The target was a ketosteroid isomerase-like protein from Rhizomicrobium, possibly a single domain of it: MRPAQIFAALATLAAATMGAYAAPKDELIATDKAFSEMSAEKGMHAAFLAYMTDDARLFQGPTPPLSGKAAIAAAFAEEEKSPHYKAQKLTWTPLEAEASSDGTLGWTRGTWVYTVPGEKDAPIKVTGYYVTEWRRQTDGSYKFCLDIGGADKH

The starting binder was a 126-residue nanobody: QVQLVESGGGSVQAGGSLRLSCAASGNTSLIGYMGWFRQAPGKEREGVAALMTKFDVPYYADSVKGRFTVSLDNAKNTVYLQMNSLKPEDTALYYCAATEGFVSDLDDFRGKVSYWGQGTQVTVSA

Predicted structure:
């Protein structure tokens, strides 16, 4: 028996186990952070379209949910006709995630901040909360299939 | 273009309730805020309540907080003003208003109104 090879194999397994145990919930948090960063850099509609599944459902505000990427993209295009669209900024902070045991489905939750220009250089800010459900894709990435939230106190 | 049509005005005794409705029609998908203004005889038009339609965030004048509630039925493109515990000083012509812009408060809203309704009278007797 070769003790050095057994020890090296155990050390390799321990390191791989610790690295492989970057749990699906940690991947979900990282994905949701990247989603928020894309919203800050490329705009909220571009980020949403890049991170959603084809069958995603989007629940925002009092509007009935939009179902499906094509319907959501059409609604986004209509909103983009407004001269005020580009001034809108939406970012968020993921606070918690959980995933199924096989990592195929999970959710993130957190808080969002919506900012538009206000009078006298004072921005108008609205804050709120969200839950996003994510589905693991065949390439191993996550895309969201459901997004819901609401505004904080009024 | 957007058209706003108010209804629900009338006369009540002090302490009573009324519910105003404002139906929006036309190109309503671009409306960001809807709300209510009022003008009493000899006074300037003042903001009463407004709603940010994207996130259902309400705004109220201090004089009506706790008594009035603004709400939206998105399916009908209709904003409501539920007025409870009415006082004689609530007597005014009430106007529905809408804007495509962004507003920080009711005074800011007044300066940015894109569309006005015709007004509906509310009269509160002592």
């Amino acid at each position: 028996m070769r003790p050095a090879q057994i020890f090296a194999a155990l050390a390799t397994l321990a390191a791989a186990t610790m690295g492989a145990y970057a749990a699906p919930k940690d991947e979900l948090i990282a994905t949701d952070k990247a989603f928020s960063e894309m919203s800050a850099e490329k705009g909220m509609h571009a980020a949403f379209l890049a991170y959603m599944t084809d069958d995603a459902r989007l629940f925002q505000g009092p509007t009935p949910p939009l179902s499906g990427k094509a319907a959501i993209a059409a609604a986004f295009a209509e909103e983009e006709k407004s001269p005020h669209y580009k001034a809108q900024k939406l970012t968020w902070t993921p606070l918690e995630a959980e995933a199924s045991s096989d990592g195929t489905l999970g959710w993130t939750r957190g808080t969002w901040v919506y900012t538009v220009p206000g009078e006298k250089d004072a921005p108008i800010k609205v804050t709120g909360y969200y839950v996003t459900e994510w589905r693991r894709q065949t390439d191993g990435s996550y895309k969201f299939c459901l997004d819901i939230g609401g505004a904080d106190k009024h | 273009q957007v058209q706003l049509v108010e209804s629900g005005g009338g006369s009540v005794q002090a302490g009573g309730s009324l519910r105003l409705s404002c139906a929006a029609s036309g190109n309503t998908s671009l409306i960001g805020y809807m709300g209510w203004f009022r003008q009493a005889p000899g006074k300037e038009r003042e903001g009463v309540a407004a709603l940010m339609t994207k996130f259902d965030v309400p705004y109220y004048a201090d004089s009506v907080k706790g008594r009035f509630t603004v709400s939206l039925d998105n399916a009908k493109n209709t904003v409501y003003l539920q007025m409870n515990s009415l006082k004689p000083e609530d007597t005014a012509l009430y106007y529905c208003a809408a804007t495509e812009g962004f507003v920080s408060d009711l005074d800011d809203f007044r300066g940015k109104v894109s569309y006005w309704g015709q007004g509906t009278q509310v009269t509160v007797s002592a």

Residues are numbered sequentially along each chain, with no antibody numbering scheme. The site on the target combined a largely hydrophobic strand surface (Leu90, Trp112, Tyr114, Val116, Ile124, Val126), a helix bearing Glu78 and Glu79, and loops carrying His84, Gln88, Glu119 and Asp121. The nanobody met it mainly through CDR2 and CDR3. All structures and binding effects described here came from computation, and none was measured.

Each variant carried substitutions in the nanobody and was compared with the running best, initially the starting design.

## Variant 1: positions 53 and 102

Thr53Lys/Phe102Tyr changed a CDR2 residue with no steady contact and a CDR3 ring that lay against target His84, Gln88 and Val116. The result was a predicted loss. Lys53 made no lasting contact. Tyr102 hydrogen-bonded to target Tyr114 but left Gln88, and binder Ser104 left target Ile124. Accommodating the hydroxyl may have disturbed the packing.

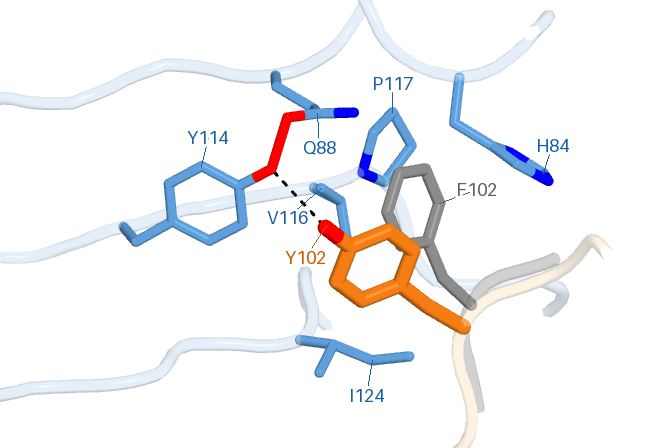
Phe102Tyr near target His84, Tyr114 and Val116, with the old side chain gray, the new one orange and target residues blue. Only one of the repeated predictions is pictured each time, with dashes for its possible hydrogen bonds; the text goes by what most predictions agree on, which may be fewer bonds.

## Variant 2: positions 53 and 54

Thr53Met/Lys54Ile replaced the same threonine and its neighbor, which formed a salt bridge with target Glu79 and rested on target Tyr114. The modelled interaction became much weaker, with no reliable binding arrangement. Lysine offers both a hydrocarbon stem and a charged tip, and losing the charge was a plausible cause.

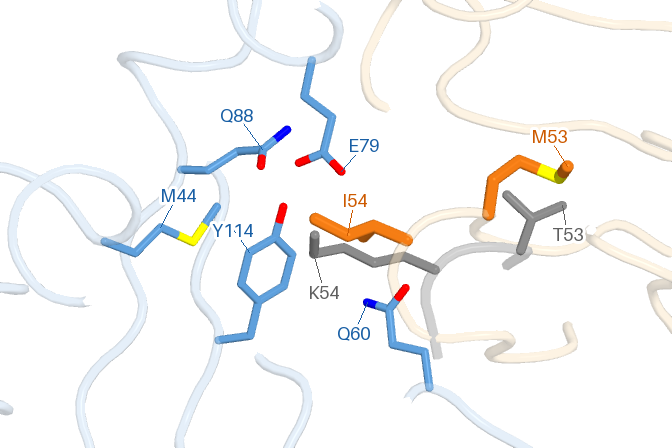
Thr53Met/Lys54Ile near target Met44, Glu79 and Tyr114.

## Variant 3: positions 52 and 100

In Met52Ile/Glu100Asn, the CDR2 methionine had packed against target Tyr114 and Val126, while the CDR3 glutamate only grazed target His84. A large predicted loss followed, and the nanobody could not be placed with confidence. Branched isoleucine may have fitted less well than flexible methionine, though Asn100 could also have contributed.

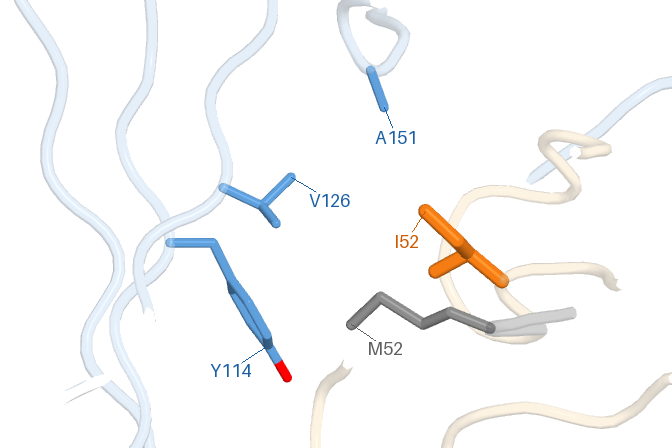
Met52Ile beside target Tyr114, Val126 and Ala151.

## Variant 4: positions 55 and 108

Phe55Pro/Asp108Pro removed a CDR2 ring lying on target Trp112 and Tyr114, and a CDR3 carboxylate close to the like-charged target Glu119. This variant was expected to be a far weaker binder and had no dependable pose. Proline restricts the backbone and cannot replace an aromatic face, so both loop shape and packing may have suffered.

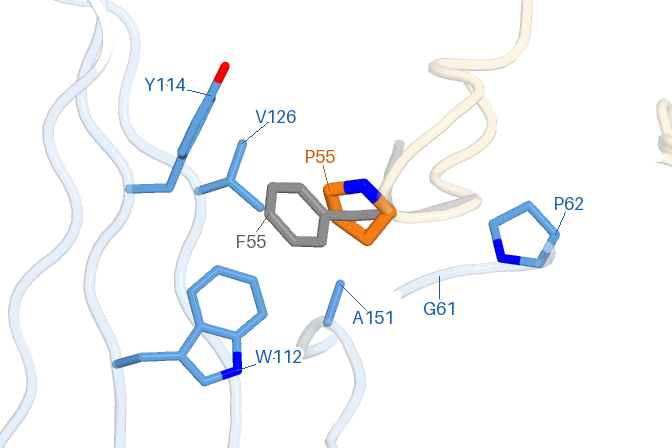
Phe55Pro near target Trp112 and Tyr114, with the variant laid onto the earlier design's pose.

## Variant 5: positions 101 and 102

Gly101Ile/Phe102Val altered a glycine that brushed target His84 and the ring against target His84, Gln88 and Val116. The predicted loss was large, and the complex became uncertain. Adjacent beta-branched residues may have strained CDR3, and valine was perhaps too short to reach the ring's partners.

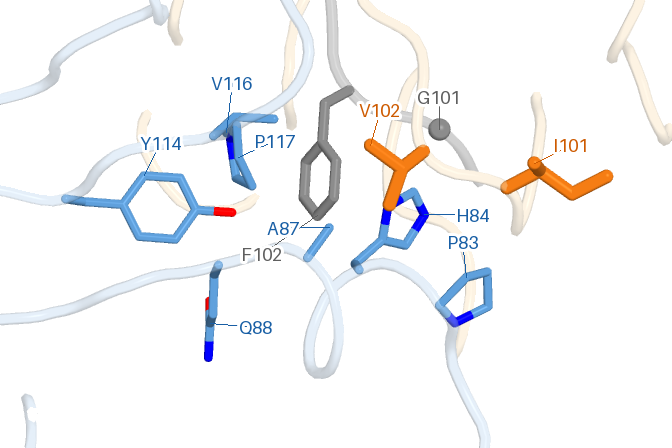
Gly101Ile/Phe102Val near target His84, Gln88 and Val116.

## Variant 6: positions 102 and 104

Phe102Tyr/Ser104Asp changed that ring again, along with a serine resting on target Ile124. The modelled interaction weakened sharply. Tyr102 kept the ring's contacts and hydrogen-bonded to target Gln88, while Asp104 stayed on Ile124. Since variant 1 shared the tyrosine and lost less, a carboxylate against a hydrophobic side chain was a likely added cost.

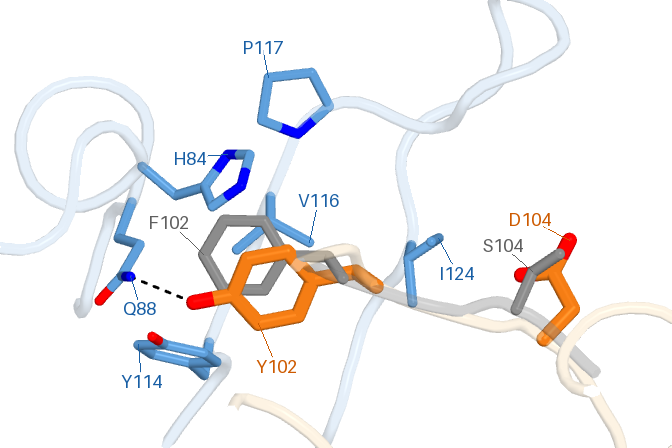
Phe102Tyr/Ser104Asp near target His84, Gln88 and Ile124.

## Variant 7: positions 55 and 102

Phe55Trp/Phe102Asn exchanged the ring on target Trp112 and Tyr114 and the one on target His84, Gln88 and Val116. The outcome was a large predicted loss, without a credible pose. Small, polar asparagine seemed a poor match for Val116, although this variant alone could not separate the substitutions.

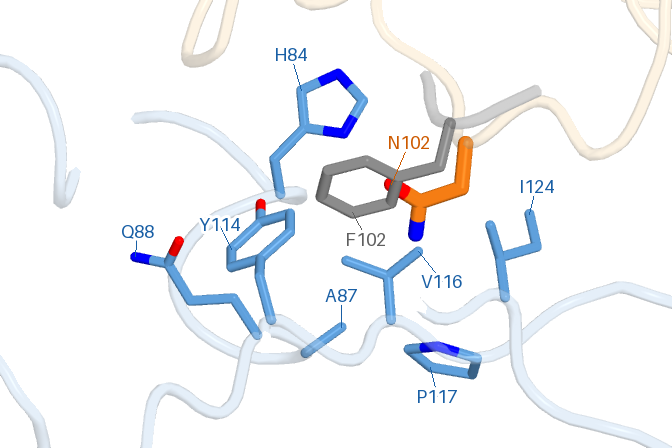
Phe102Asn near target His84, Gln88 and Val116.

## Variant 8: positions 55 and 108

Phe55Trp/Asp108Thr revisited the ring on target Trp112 and Tyr114 and the aspartate beside target Glu119. The modelled interaction got stronger, and this became the running best. Trp55 kept the aromatic contacts and extended to target Val126, while Thr108 touched Glu119 without the charge repulsion. Either could have helped. Tryptophan's tolerance here also pointed to Asn102 as the problem in variant 7.

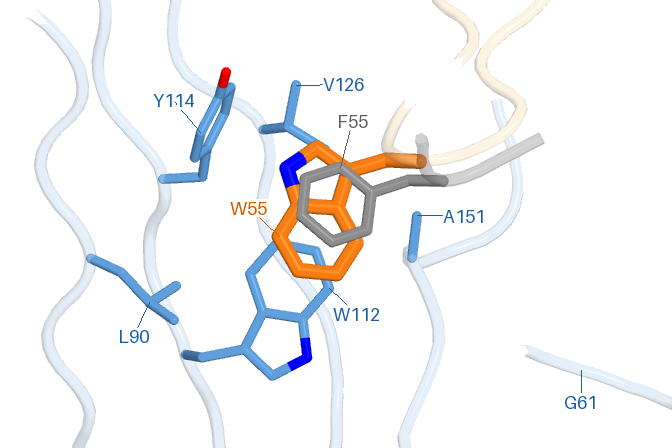
Phe55Trp beside target Trp112, Tyr114 and Val126.

## Variant 9: positions 53 and 102

Thr53Lys/Phe102Leu changed the noncontacting threonine and the ring that now touched target His84, Gln88, Val116 and Pro117. A predicted gain made this the running best, with both substitutions carried forward. Lys53 again had no steady partner, and Leu102 retained only His84 and Val116.

Elsewhere, binder Ser104 moved from target Ile124 to Ala122, and binder Lys112 formed a salt bridge with target Asp121. Binder Met52 left target Tyr114, and binder Glu100 lost a backbone hydrogen bond to target His84. Leucine may have let CDR3 settle differently, but the contacts did not clearly explain the gain.

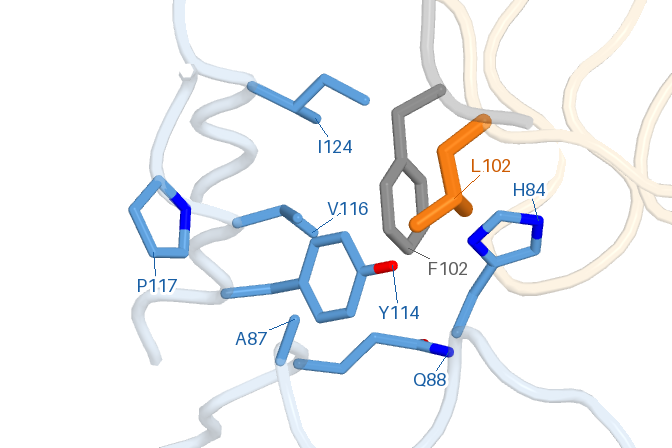
Phe102Leu near target His84, Val116 and Pro117.

## Variant 10: positions 102 and 108

Leu102Thr/Thr108Val replaced the leucine on target His84 and Val116 and a threonine that skimmed target Asp121. A much weaker binder was predicted, with no trustworthy placement. As with valine and asparagine, a short side chain at 102 probably left the patch poorly covered.

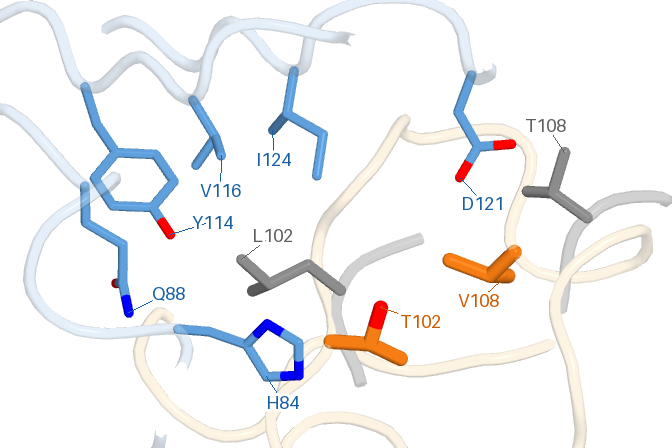
Leu102Thr/Thr108Val near target His84, Val116 and Asp121, with the variant laid onto the earlier design's pose.

## Variant 11: positions 33 and 100

Tyr33Phe/Glu100Asp involved CDR1 and CDR3 residues that lightly touched target Ile124 and His84, respectively. The modelled interaction got weaker. Phe33 had no steady contact, while Asp100 made a backbone hydrogen bond to His84. These small changes offered no clear explanation.

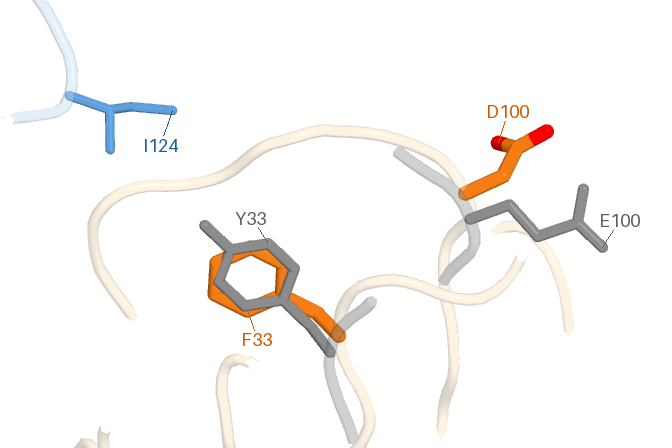
Tyr33Phe/Glu100Asp with target Ile124.

## Variant 12: positions 29 and 103

Ser29Gly/Val103Ala trimmed residues that grazed target Glu78 and Ile124, respectively. This gave a predicted loss. Gly29 lost its contact, though Ala103 still brushed Ile124. Binder Val57 also left target Val126, and binder Ser104 left target Ala122, suggesting that peripheral side chains helped hold the loops in place.

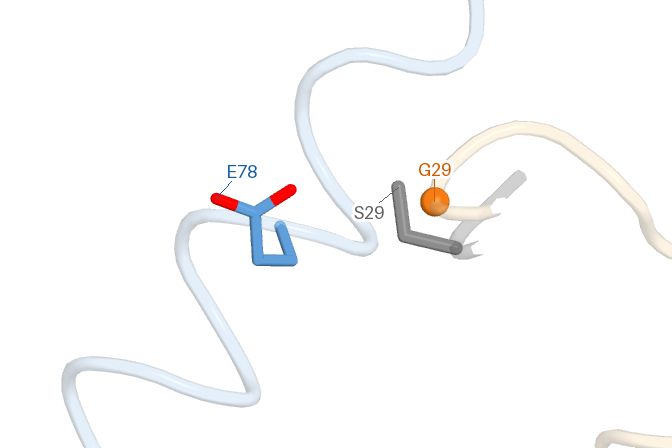
Ser29Gly beside target Glu78.

## Variant 13: positions 54 and 100

Lys54Gly/Glu100Asp removed the lysine engaging target Glu79 and Tyr114 and shortened the glutamate near target His84. The predicted loss was large, and no convincing pose remained. Asp100 had allowed a pose in variant 11, so the missing lysine was the likelier cause.

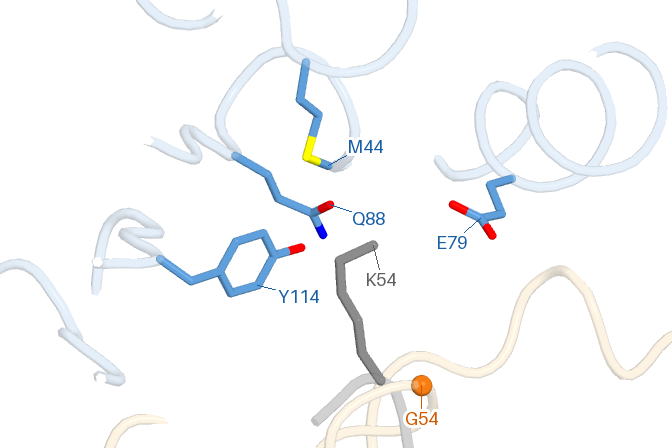
Lys54Gly near target Met44, Glu79 and Tyr114.

## Variant 14: positions 54 and 104

Lys54Arg/Ser104Arg changed the partner of target Glu79 and Tyr114 and the serine on target Ala122. The variant was expected to be a weaker binder. Arg54 preserved the salt bridge and packing, and Arg104 lay against target Asp121 and Ala122. The positive charge at 54 may have saved the pose, but the contacts left the loss unexplained.

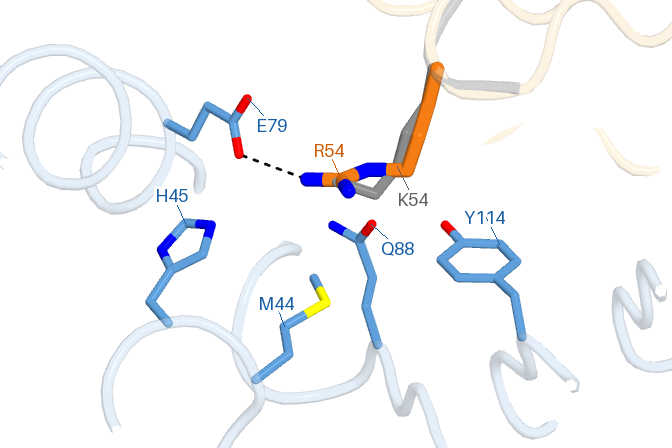
Lys54Arg near target Met44, Glu79 and Tyr114.

## Variant 15: positions 54 and 102

Lys54Glu/Leu102Val reversed the charge facing target Glu79 and shortened the leucine on target His84 and Val116. The modelled interaction became far weaker, leaving the binding arrangement unresolved. Repulsion from Glu79 or poorer hydrophobic coverage could each have been enough.

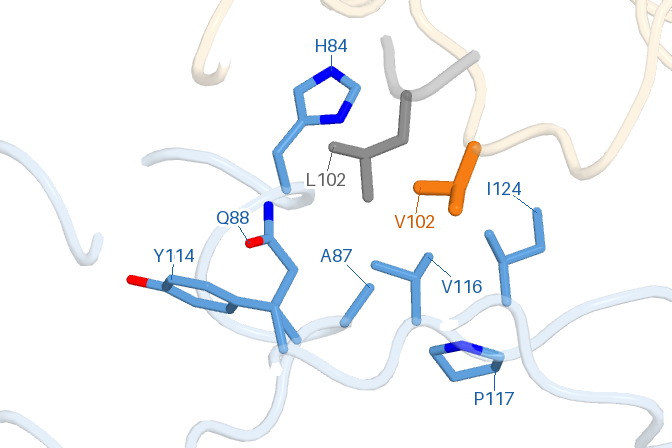
Leu102Val near target His84, Val116 and Ile124.

## Variant 16: positions 32 and 101

Gly32Leu/Gly101Asp added side chains at a CDR1 position with no steady contact and a CDR3 position that brushed target His84. It produced a predicted gain and became the running best. Leu32 packed against His84, Asp101 hydrogen-bonded to it, and binder Leu102 reached target Ile124. Histidine offers both a flat face and polar nitrogens, which may explain why the pair suited it, though neither substitution was tested alone.

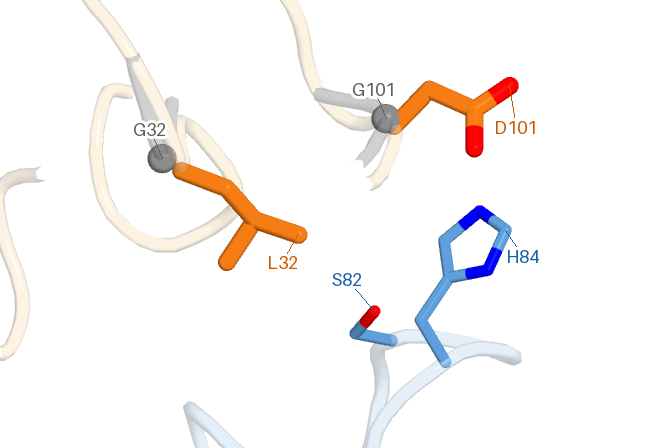
Gly32Leu/Gly101Asp beside target Ser82 and His84.

## Variant 17: positions 111 and 114

Gly111Arg/Ser114Asp changed CDR3 residues that had no steady target contact. The outcome was a predicted loss. Arg111 formed a salt bridge with target Glu119, and binder Asp114 grazed target His84, but the nanobody shifted. CDR2 picked up target Gln60, Gly150 and Ala151, while binder Leu30, Leu32 and Met52 left target Lys81, His84 and Val126, respectively. The new salt bridge may have come at the expense of better packing.

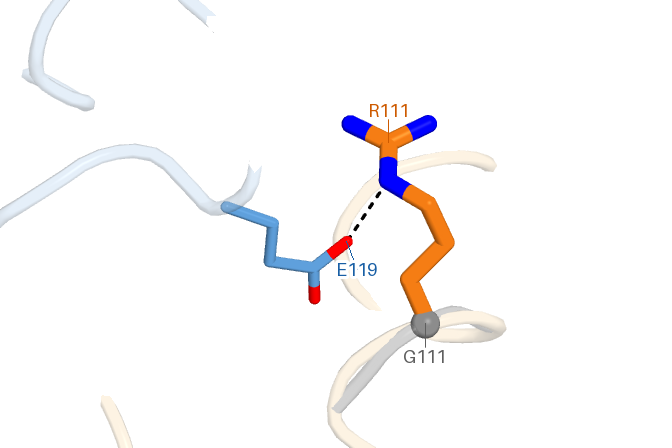
Gly111Arg beside target Glu119, with the old binder laid onto the new pose.

## Variant 18: positions 108 and 114

Thr108Ser/Ser114Asp altered the threonine skimming target Asp121 and the noncontacting serine. Predicted binding was essentially unchanged, and the running best stayed. Ser108 still skimmed Asp121, and binder Asp114 had no steady partner. Its apparent neutrality here made Arg111 the likelier source of the loss in variant 17.

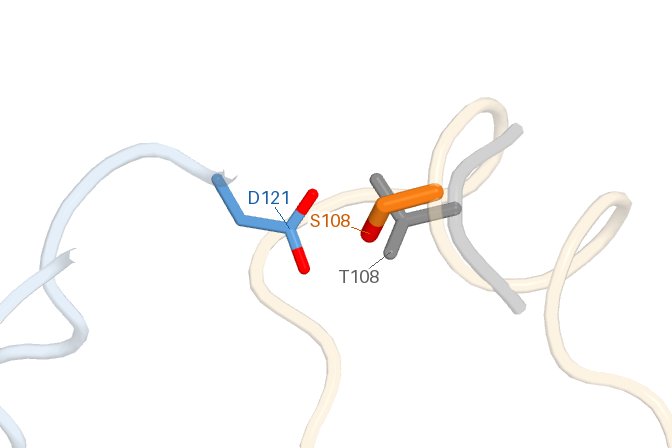
Thr108Ser beside target Asp121.

## The final design and what the target wanted

Variant 16 was the best overall, a large predicted gain over the start with a confidently modelled interface. It carried Gly32Leu/Thr53Lys/Phe55Trp/Gly101Asp/Phe102Leu/Asp108Thr.

Its sequence was: QVQLVESGGGSVQAGGSLRLSCAASGNTSLILYMGWFRQAPGKEREGVAALMKKWDVPYYADSVKGRFTVSLDNAKNTVYLQMNSLKPEDTALYYCAATEDLVSDLDTFRGKVSYWGQGTQVTVSA

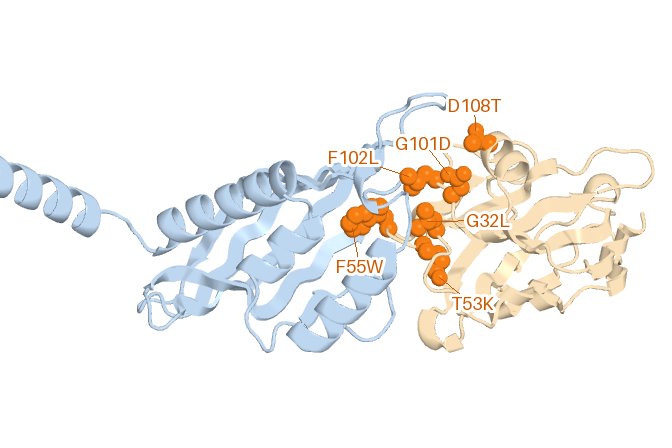
The final complex, with the target pale blue, the binder pale orange and side chains that differ from the start as orange spheres.

Because substitutions came in pairs, individual preferences remained inferences. In CDR2, the predictions favored a large aromatic at 55, where tryptophan covered target Leu90, Trp112, Tyr114 and Val126, with binder Met52 and Val57 also against Val126. They favored lysine at 54, pairing with target Glu79 and packing against target Met44 and Tyr114.

Around target His84, they favored a hydrophobic side chain at binder position 32, a hydrogen-bonding aspartate at 101, and leucine at 102, which also covered target Val116 and Ile124. Near the acidic loop, the preferred designs had a small, neutral, polar residue at 108 and kept binder Lys112, which paired with target Asp121.

The predictions argued against removing the positive charge at 54, short or polar residues at 102, aspartate or arginine at 104, and the prolines tried at 55 and 108. They also disfavored adding a salt bridge at the edge when it displaced the central packing.